How do you grip a surface where oily side chains sit right beside charged and polar ones? This site on a bacterial helix-turn-helix domain-containing protein is mostly helical, and mixes leucines, isoleucines and valines with lysines, acids and hydroxyl groups. A binder has to cover the greasy parts without stranding polar groups away from both water and a partner.

The target sequence: MVNKKYITIPELAKLLGVSRIAIYKRVKKGQIPATKIGRTYVITDQTITDILGKELTRTGKERIDAAVRKTVQEYGEVLKQLAKG

The starting design, an 83-residue minibinder: SEMEEMAEFILDAIESLIKILEFEEKQEVVFVKFVKRVESLLDRYLMMLKYLPLSPKLKRRVERKKRKAKKVEKKVEKKLKNQ

In silico complex, binder last:
């Protein structure tokens, strides 16, 4: 990653694991501070840190744990298929 | 602190994902969609750690896991290319 002080809506969506539309709606509602430069919204590093602090301390542990469990379960299904040959 | 506690939780998740890739690398056939999903989660969680305030001890642990993740990703990607 280059030395950026801000990221775009697609990048923030990837970081939070949510849709681009969900981020866009929050930006339009003023829930995520963003600056429009041309046709693109940009979000600063400070805003990203603030968002992560709120998102991760509320439901973030549950979401991370669920994503890992789902991945392990899906892998277990693949392993069972391989064992059956 | 809550941020350090969260960072430790994310690091544990990263370790679990690395173990999955290590096991996958040993299989005769590597399932590409599964590997890409695991790699996507690793990238996301490592990126989250860049924005958290971390103690020097946690920063060193993050760097170790980052190197380990890149190493196993290289091995799995090489295997995918060859199958």
């Amino acid at each position: 990653m280059v030395n950026k002080k801000y990221i775009t809506i697609p990048e923030l969506a990837k970081l939070l694991g949510v849709s681009r539309i969900a981020i866009y709606k929050r930006v339009k509602k003023g829930q995520i501070p963003a600056t429009k430069i041309g046709r693109t919204y940009v979000i600063t590093d400070q805003t990203i840190t603030d968002i992560l602090g709120k998102e991760l301390t509320r439901t973030g542990k549950e979401r991370i744990d669920a994503a890992v469990r789902k991945t392990v379960q899906e892998y277990g299904e693949v392993l069972k298929q391989l064992a059956k040959g | 602190s809550e941020m350090e506690e969260m960072a430790e939780f994310i690091l544990d998740a990263i370790e679990s994902l690395i173990k999955i890739l290590e096991f996958e690398e040993k299989q005769e056939v590597v399932f590409v969609k599964f590997v890409k999903r695991v790699e996507s989660l690793l990238d996301r969680y490592l990126m989250m750690l860049k924005y958290l305030p971390l103690s020097p001890k946690l920063k060193r642990r993050v760097e170790r896991k980052k190197r380990k993740a890149k190493k196993v990703e290289k091995k799995v990607e090489k295997k995918l290319k060859n199958q």

All structures here are computer models, and every effect on binding is predicted from them rather than measured. Each variant makes replacements in the baseline, the best binder so far, and is compared with it.

## Variant 1: Two phenylalanines

Problem: What happens with F9H/F34I, in the binder's first and second helices?

Solution: The modelled interaction gets stronger, and this becomes the baseline. His9 still lies against target Lys61 and Ile64, but also hydrogen-bonds to Asp65, which a phenylalanine ring cannot do. Ile34 stays on target Tyr75 and trades Thr71 for Glu74. A polar ring plausibly suits the acid better, though either replacement could be responsible.

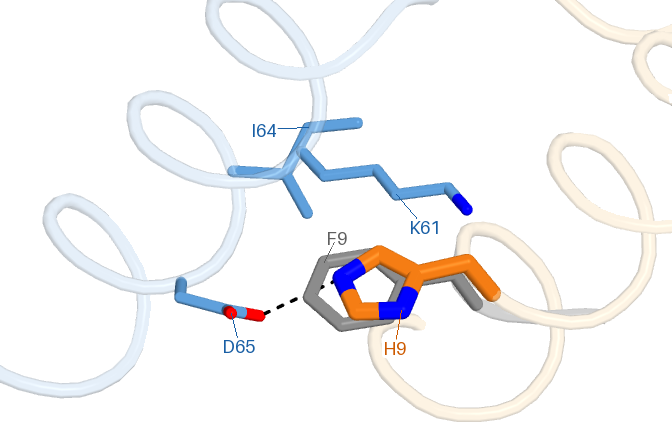
F9H beside target Lys61, Ile64 and Asp65, with the old side chain gray, the new one orange and target residues blue. The close-ups each come from a single predicted structure, whose polar contacts are dashed; the text goes by what most predictions agree on, which may be fewer bonds.

## Variant 2: Glycine, valines and arginine

Problem: How does L17G/Q27V/R44V/Y51R fare?

Solution: It is predicted to be very harmful. No reliable binding pose emerges, so only the old contacts offer clues. Binder Leu17 covered target Val68, Arg44 met Leu15, and Tyr51 rested on Ile48 and Leu52. Glycine removes packing and can loosen a helix, while Arg51 would bring charge to an oily patch.

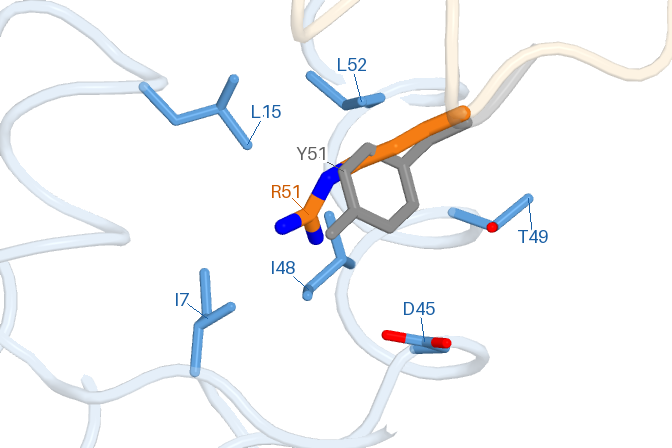
Y51R, overlaid on the earlier pose, near target Leu15, Asp45, Ile48 and Leu52.

## Variant 3: Across both helices and a loop

Problem: What does M6H/F23D/P31-forming F31P/Y51F do?

Solution: The predicted effect is strongly positive, and all four replacements carry forward. His6 keeps target Leu56 and hydrogen-bonds to Thr57, as binder Glu2 now does too. Asp23 adds a hydrogen bond to target Tyr75, Pro31 preserves the loop's contacts, and Phe51 trades target Leu52 for Leu15. Pairing up the target's hydroxyl-bearing residues may explain the gain, but no replacement is tested alone.

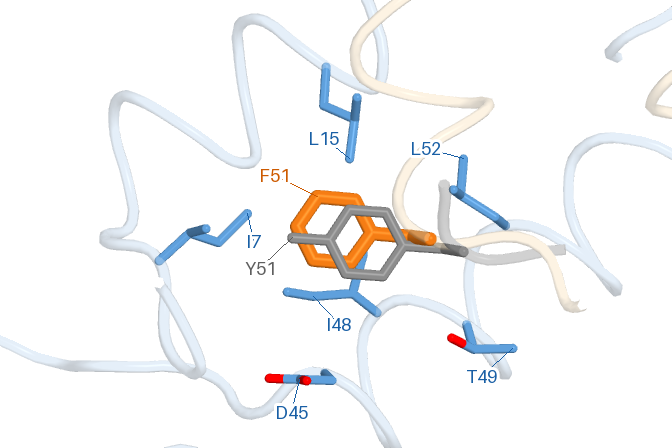
Y51F among target Leu15, Asp45, Ile48, Thr49 and Leu52.

## Variant 4: The histidine pair

Problem: Where does H6F/H9F/E24M/R60K lead?

Solution: The modelled interaction gets weaker, so the baseline stays. Both phenylalanines lean on target Lys61 and Ile64, but the histidines' hydrogen bonds to Thr57 and Asp65 disappear. Met24 keeps the contacts with target Tyr75, and Lys60, in the third helix, has no lasting contact. The lost polar pairings are the likeliest cause.

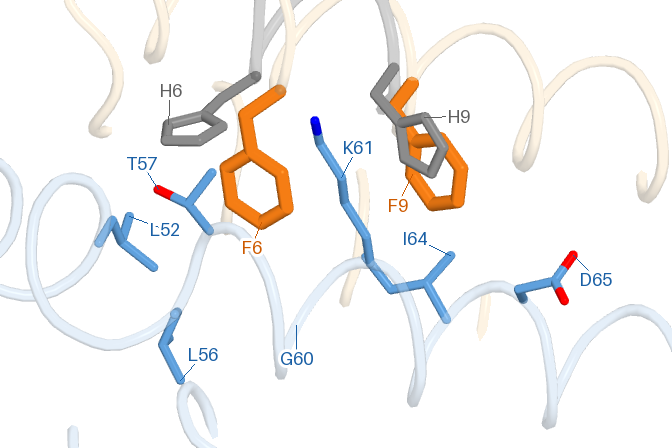
H6F/H9F near target Leu56, Thr57, Lys61, Ile64 and Asp65.

## Variant 5: Rearranging rings

Problem: How does the interface respond to P31Y/L41Y/Y45F/M48L?

Solution: The predicted effect is strongly negative, and the binder cannot be placed with confidence. Its Leu41 sat against the target's small Ala67, where tyrosine may not fit. The other replacements alter residues touching target Tyr75, Ile64 and Leu15, so crowding is only one possibility.

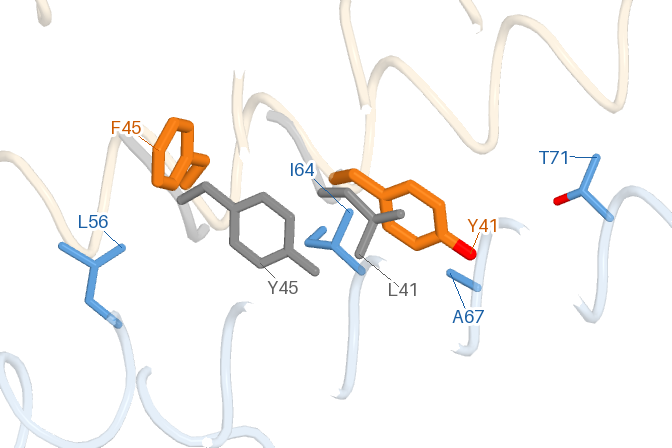
L41Y/Y45F near target Ile64, Ala67 and Thr71.

## Variant 6: A charge reversal and a branch

Problem: What comes of E24R/F51I?

Solution: This pair is predicted to be very harmful. Arg24 still touches target Tyr75, and Ile51 still touches Leu15 and Ile48, but their backbone hydrogen bonds to Tyr75 and Thr49 are gone. Side chains can influence where the backbone sits, and lost contacts with target Val68 and Leu79 suggest a wider shift.

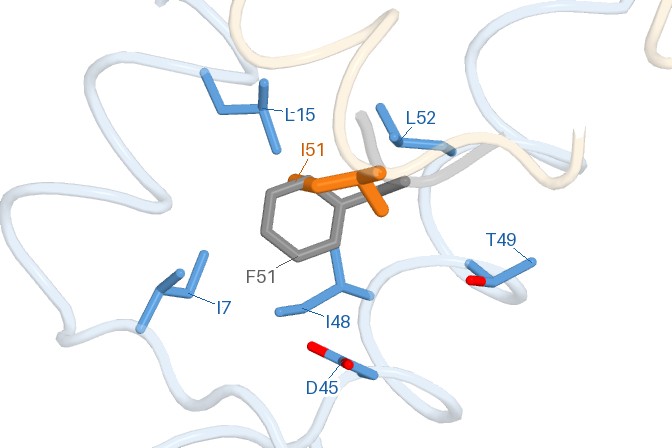
F51I beside target Leu15, Ile48, Thr49 and Leu52.

## Variant 7: Two charges made neutral

Problem: What is the effect of E24M/R44Q?

Solution: It is predicted to be helpful, and both replacements join the baseline. Gln44, in the second helix, leaves target Lys14 and hydrogen-bonds to the backbone of Leu15. A neutral amide may suit a lysine's neighborhood better than arginine does. Met24 stays against target Tyr75 without the backbone hydrogen bond, and its share of the gain is unknown.

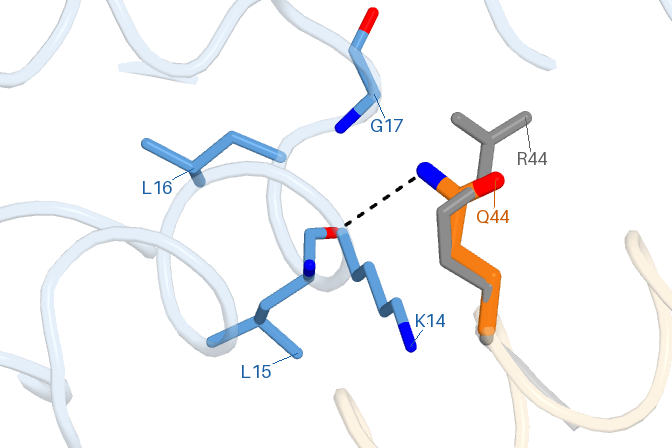
R44Q beside target Lys14, Leu15, Leu16 and Gly17.

## Variant 8: Larger side chains

Problem: How does H6Y/A13T/V29F/M48R compare?

Solution: The modelled interaction gets much weaker. Thr13 and Phe29 settle more closely on target Ile64 and Leu82, and Arg48 hydrogen-bonds to the target backbone. However, Tyr6 and Glu2 make no hydrogen bond to target Thr57, and Arg48 puts a charge against target Leu15 and Leu52. These costs probably outweigh the added contacts.

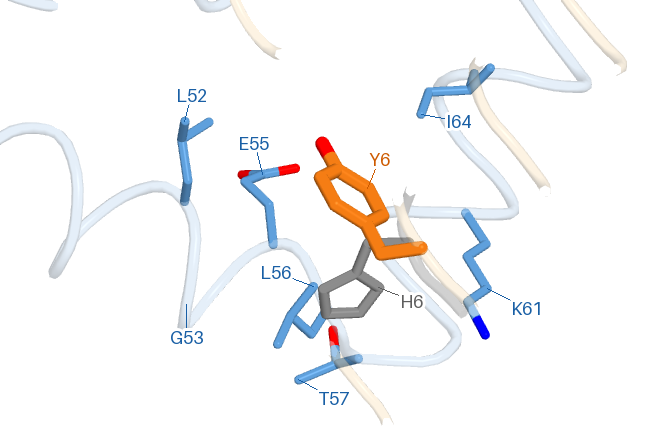
H6Y near target Leu56, Thr57 and Ile64.

## Variant 9: Hydrogen-bonding positions

Problem: What follows from H6F/D23E/Q44R/F51Y?

Solution: The predicted effect is large and negative. Phe6 gives up the hydrogen bond to target Thr57, and the longer Glu23 loses the one to Tyr75. Arg44 moves its bond to the backbone of target Lys14, while Tyr51 keeps the same partners. The missing hydrogen bonds are plausible culprits.

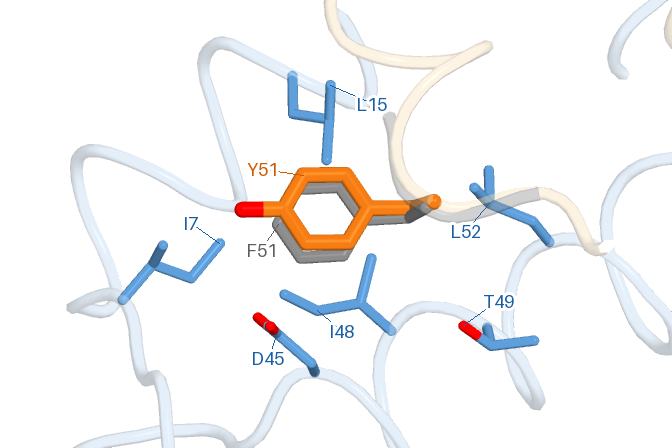
F51Y among target Leu15, Asp45, Ile48 and Thr49.

## Variant 10: Redistributing bulk

Problem: What does H9W/S16L/M47Y/M48V change?

Solution: The set is predicted to be very harmful. Leu16 closes in on target Val68 and Tyr47 stays on Leu15, but Trp9 loses the hydrogen bond to Asp65 and the short Val48 no longer reaches target Leu52. The bonds to target Thr57 also vanish, suggesting that the first helix sits differently.

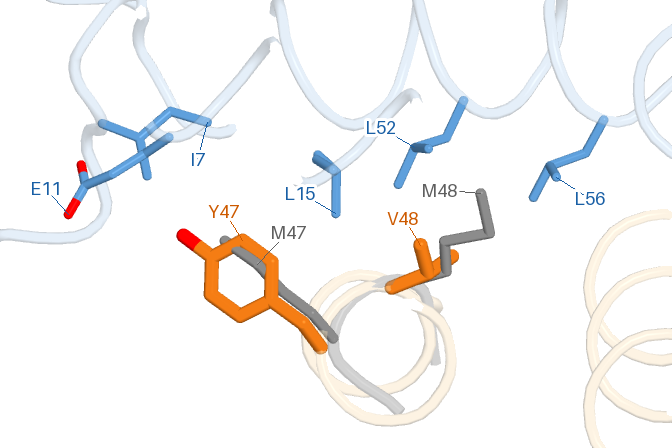
M47Y/M48V near target Glu11, Leu15 and Leu52.

## Variant 11: An amide at position 6

Problem: How does H6N/E8K/S16I/S40A turn out?

Solution: The modelled interaction weakens. Asn6 hydrogen-bonds to target Lys61 instead of Thr57, and binder Glu2 also releases Thr57. Ile16 gains contact with target Val68, while binder positions 8 and 40 have no consistent partner. One hydrogen bond apparently need not substitute for another.

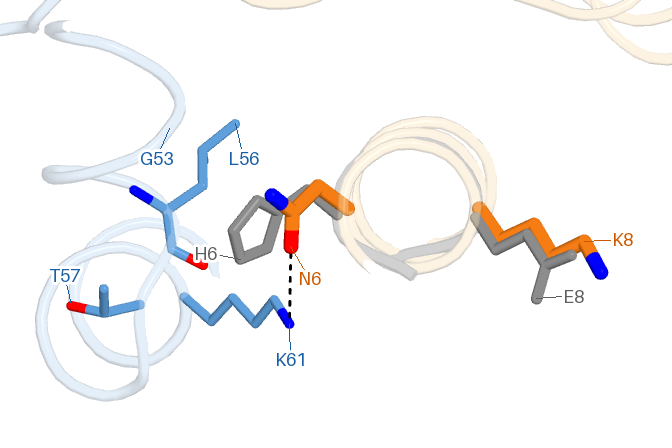
H6N/E8K with target Leu56, Thr57 and Lys61.

## Variant 12: An isomer and a hydroxyl

Problem: What about I20L/F51Y?

Solution: The pair is predicted to be harmless but no real help, so the baseline stays. Leu20 covers target Thr71, Val72 and Tyr75 as isoleucine did. Tyr51 loses contact with target Asp45 but keeps Leu15, Ile48 and the backbone hydrogen bond to Thr49. This suggests that variant 9's trouble lies mainly in its other replacements.

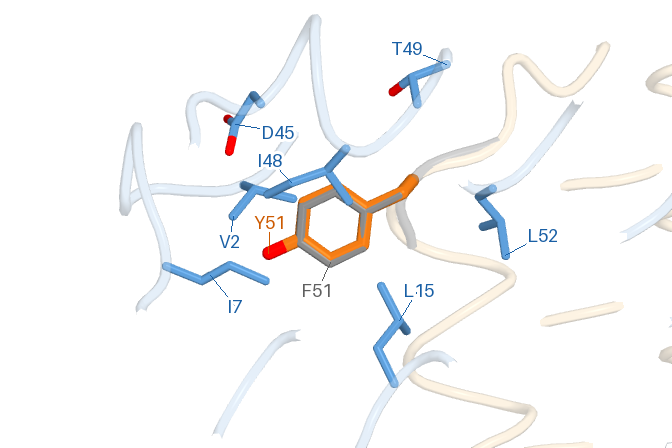
F51Y with target Ile7, Leu15, Asp45, Ile48 and Thr49.

## Variant 13: Shifting charges on the second helix

Problem: Where does S16M/I34K/Q44L/K50E leave the design?

Solution: The predicted effect is strongly negative, with no trustworthy pose to inspect. Leucine's side chain cannot reproduce Gln44's hydrogen bond to target Leu15, and Lys34 would put a flexible, charged group where isoleucine met target Tyr75. Either could contribute.

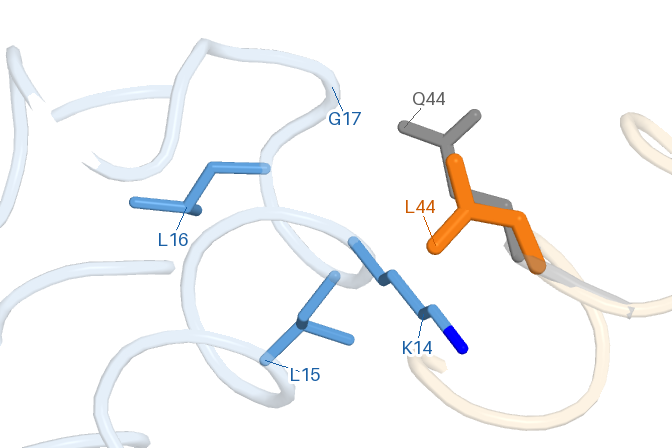
Q44L, overlaid on the earlier pose, beside target Lys14, Leu15 and Gly17.

## Variant 14: Early in the first helix

Problem: What results from E5K/I10T?

Solution: The modelled interaction becomes much weaker. Binder position 5 has no stable contact before or after, but Thr10 meets target Ile64 instead of Leu56. The binder's Leu52 also loses target Leu56, and its Glu2 loses the bond to Thr57. A smaller, polar residue at position 10 may unsettle this hydrophobic cluster, though the charge reversal could matter too.

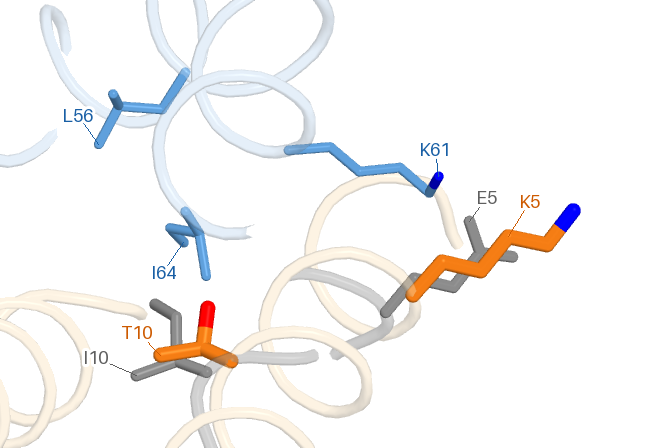
E5K/I10T near target Leu56, Lys61 and Ile64.

## Variant 15: Branched residues and a ring

Problem: How does M24F/I34V/R37V/L52I perform?

Solution: It is predicted to be very harmful. Val37 cannot form arginine's salt bridge to target Glu74, Val34 falls short of Tyr75, and Ile52 only grazes target Leu56. Phe24 stays on target Tyr75, but that seemingly cannot offset the lost reach and charge pairing.

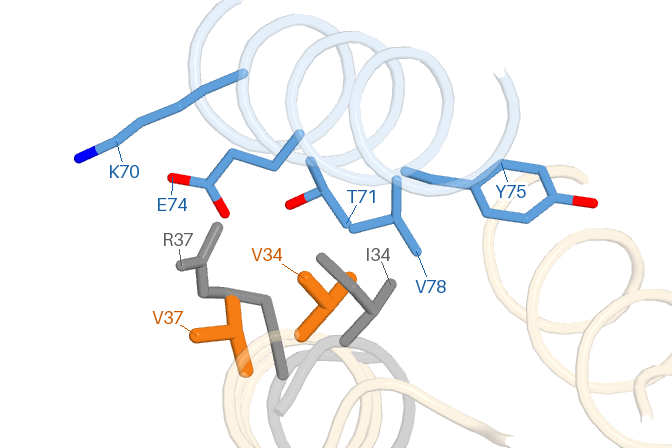
I34V/R37V near target Lys70, Thr71, Glu74 and Tyr75.

## Variant 16: One carbon each way

Problem: What does I10V/V29I do?

Solution: The predicted effect is negative. Val10 still contacts target Leu56, and Ile29, like valine, only brushes Leu82. Yet binder Glu2 and His6 both lose their hydrogen bonds to target Thr57, with His6 turning to the backbone of Leu56. Shortening position 10 may shift its neighbors.

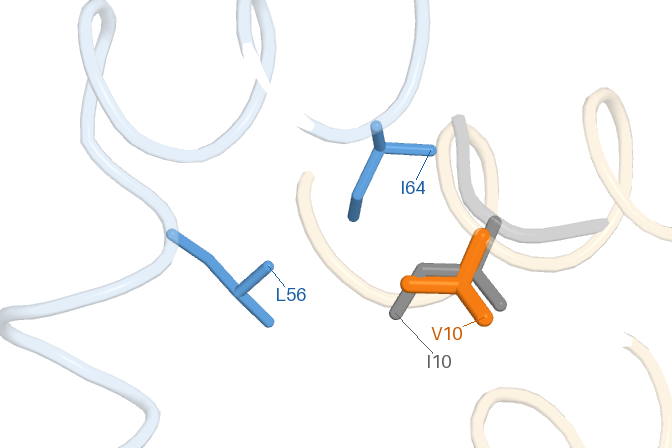
I10V beside target Leu56 and Ile64.

## What this target wants

The best design is variant 7, which also carries the replacements from variants 1 and 3: M6H/F9H/F23D/E24M/F31P/F34I/R44Q/Y51F. Its predicted interaction is much stronger than the starting design's, and its interface is modelled with confidence.

Its sequence: SEMEEHAEHILDAIESLIKILEDMEKQEVVPVKIVKRVESLLDQYLMMLKFLPLSPKLKRRVERKKRKAKKVEKKVEKKLKNQ

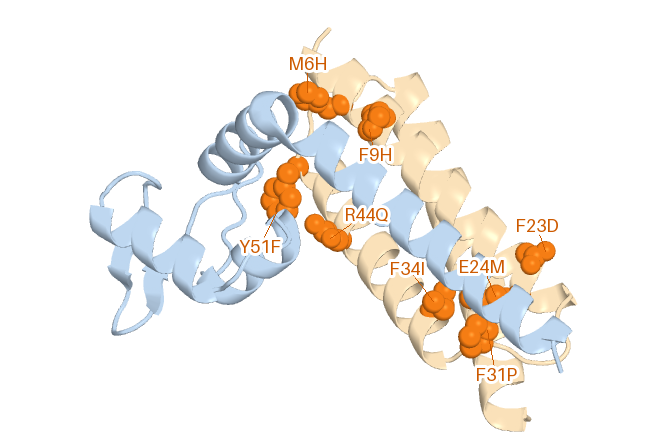
The final complex, with the target pale blue, the binder pale orange and side chains that differ from the start as orange spheres.

The predictions favor hydrophobic packing with well-placed polar partners, although grouped replacements make each preference an inference. On the binder's first helix, they favor Glu2 and His6 bonding to target Thr57, His9 to Asp65, and the short acid Asp23 to Tyr75. On the second, they favor Arg37 opposite target Glu74 and neutral Gln44 at the backbone of target Leu15.

For packing, they favor binder Ile10 and Leu52 on target Leu56, and nonpolar residues at binder positions 20, 24, 31 and 34 around target Tyr75. The target's Leu15, Ile48 and Leu52 patch appears to suit a long, uncharged Met48 and an aromatic ring, phenylalanine or tyrosine, at position 51.

The predictions argue against putting charge on that patch, shortening side chains that reach the target, and trading the histidines' hydrogen bonds for bulk.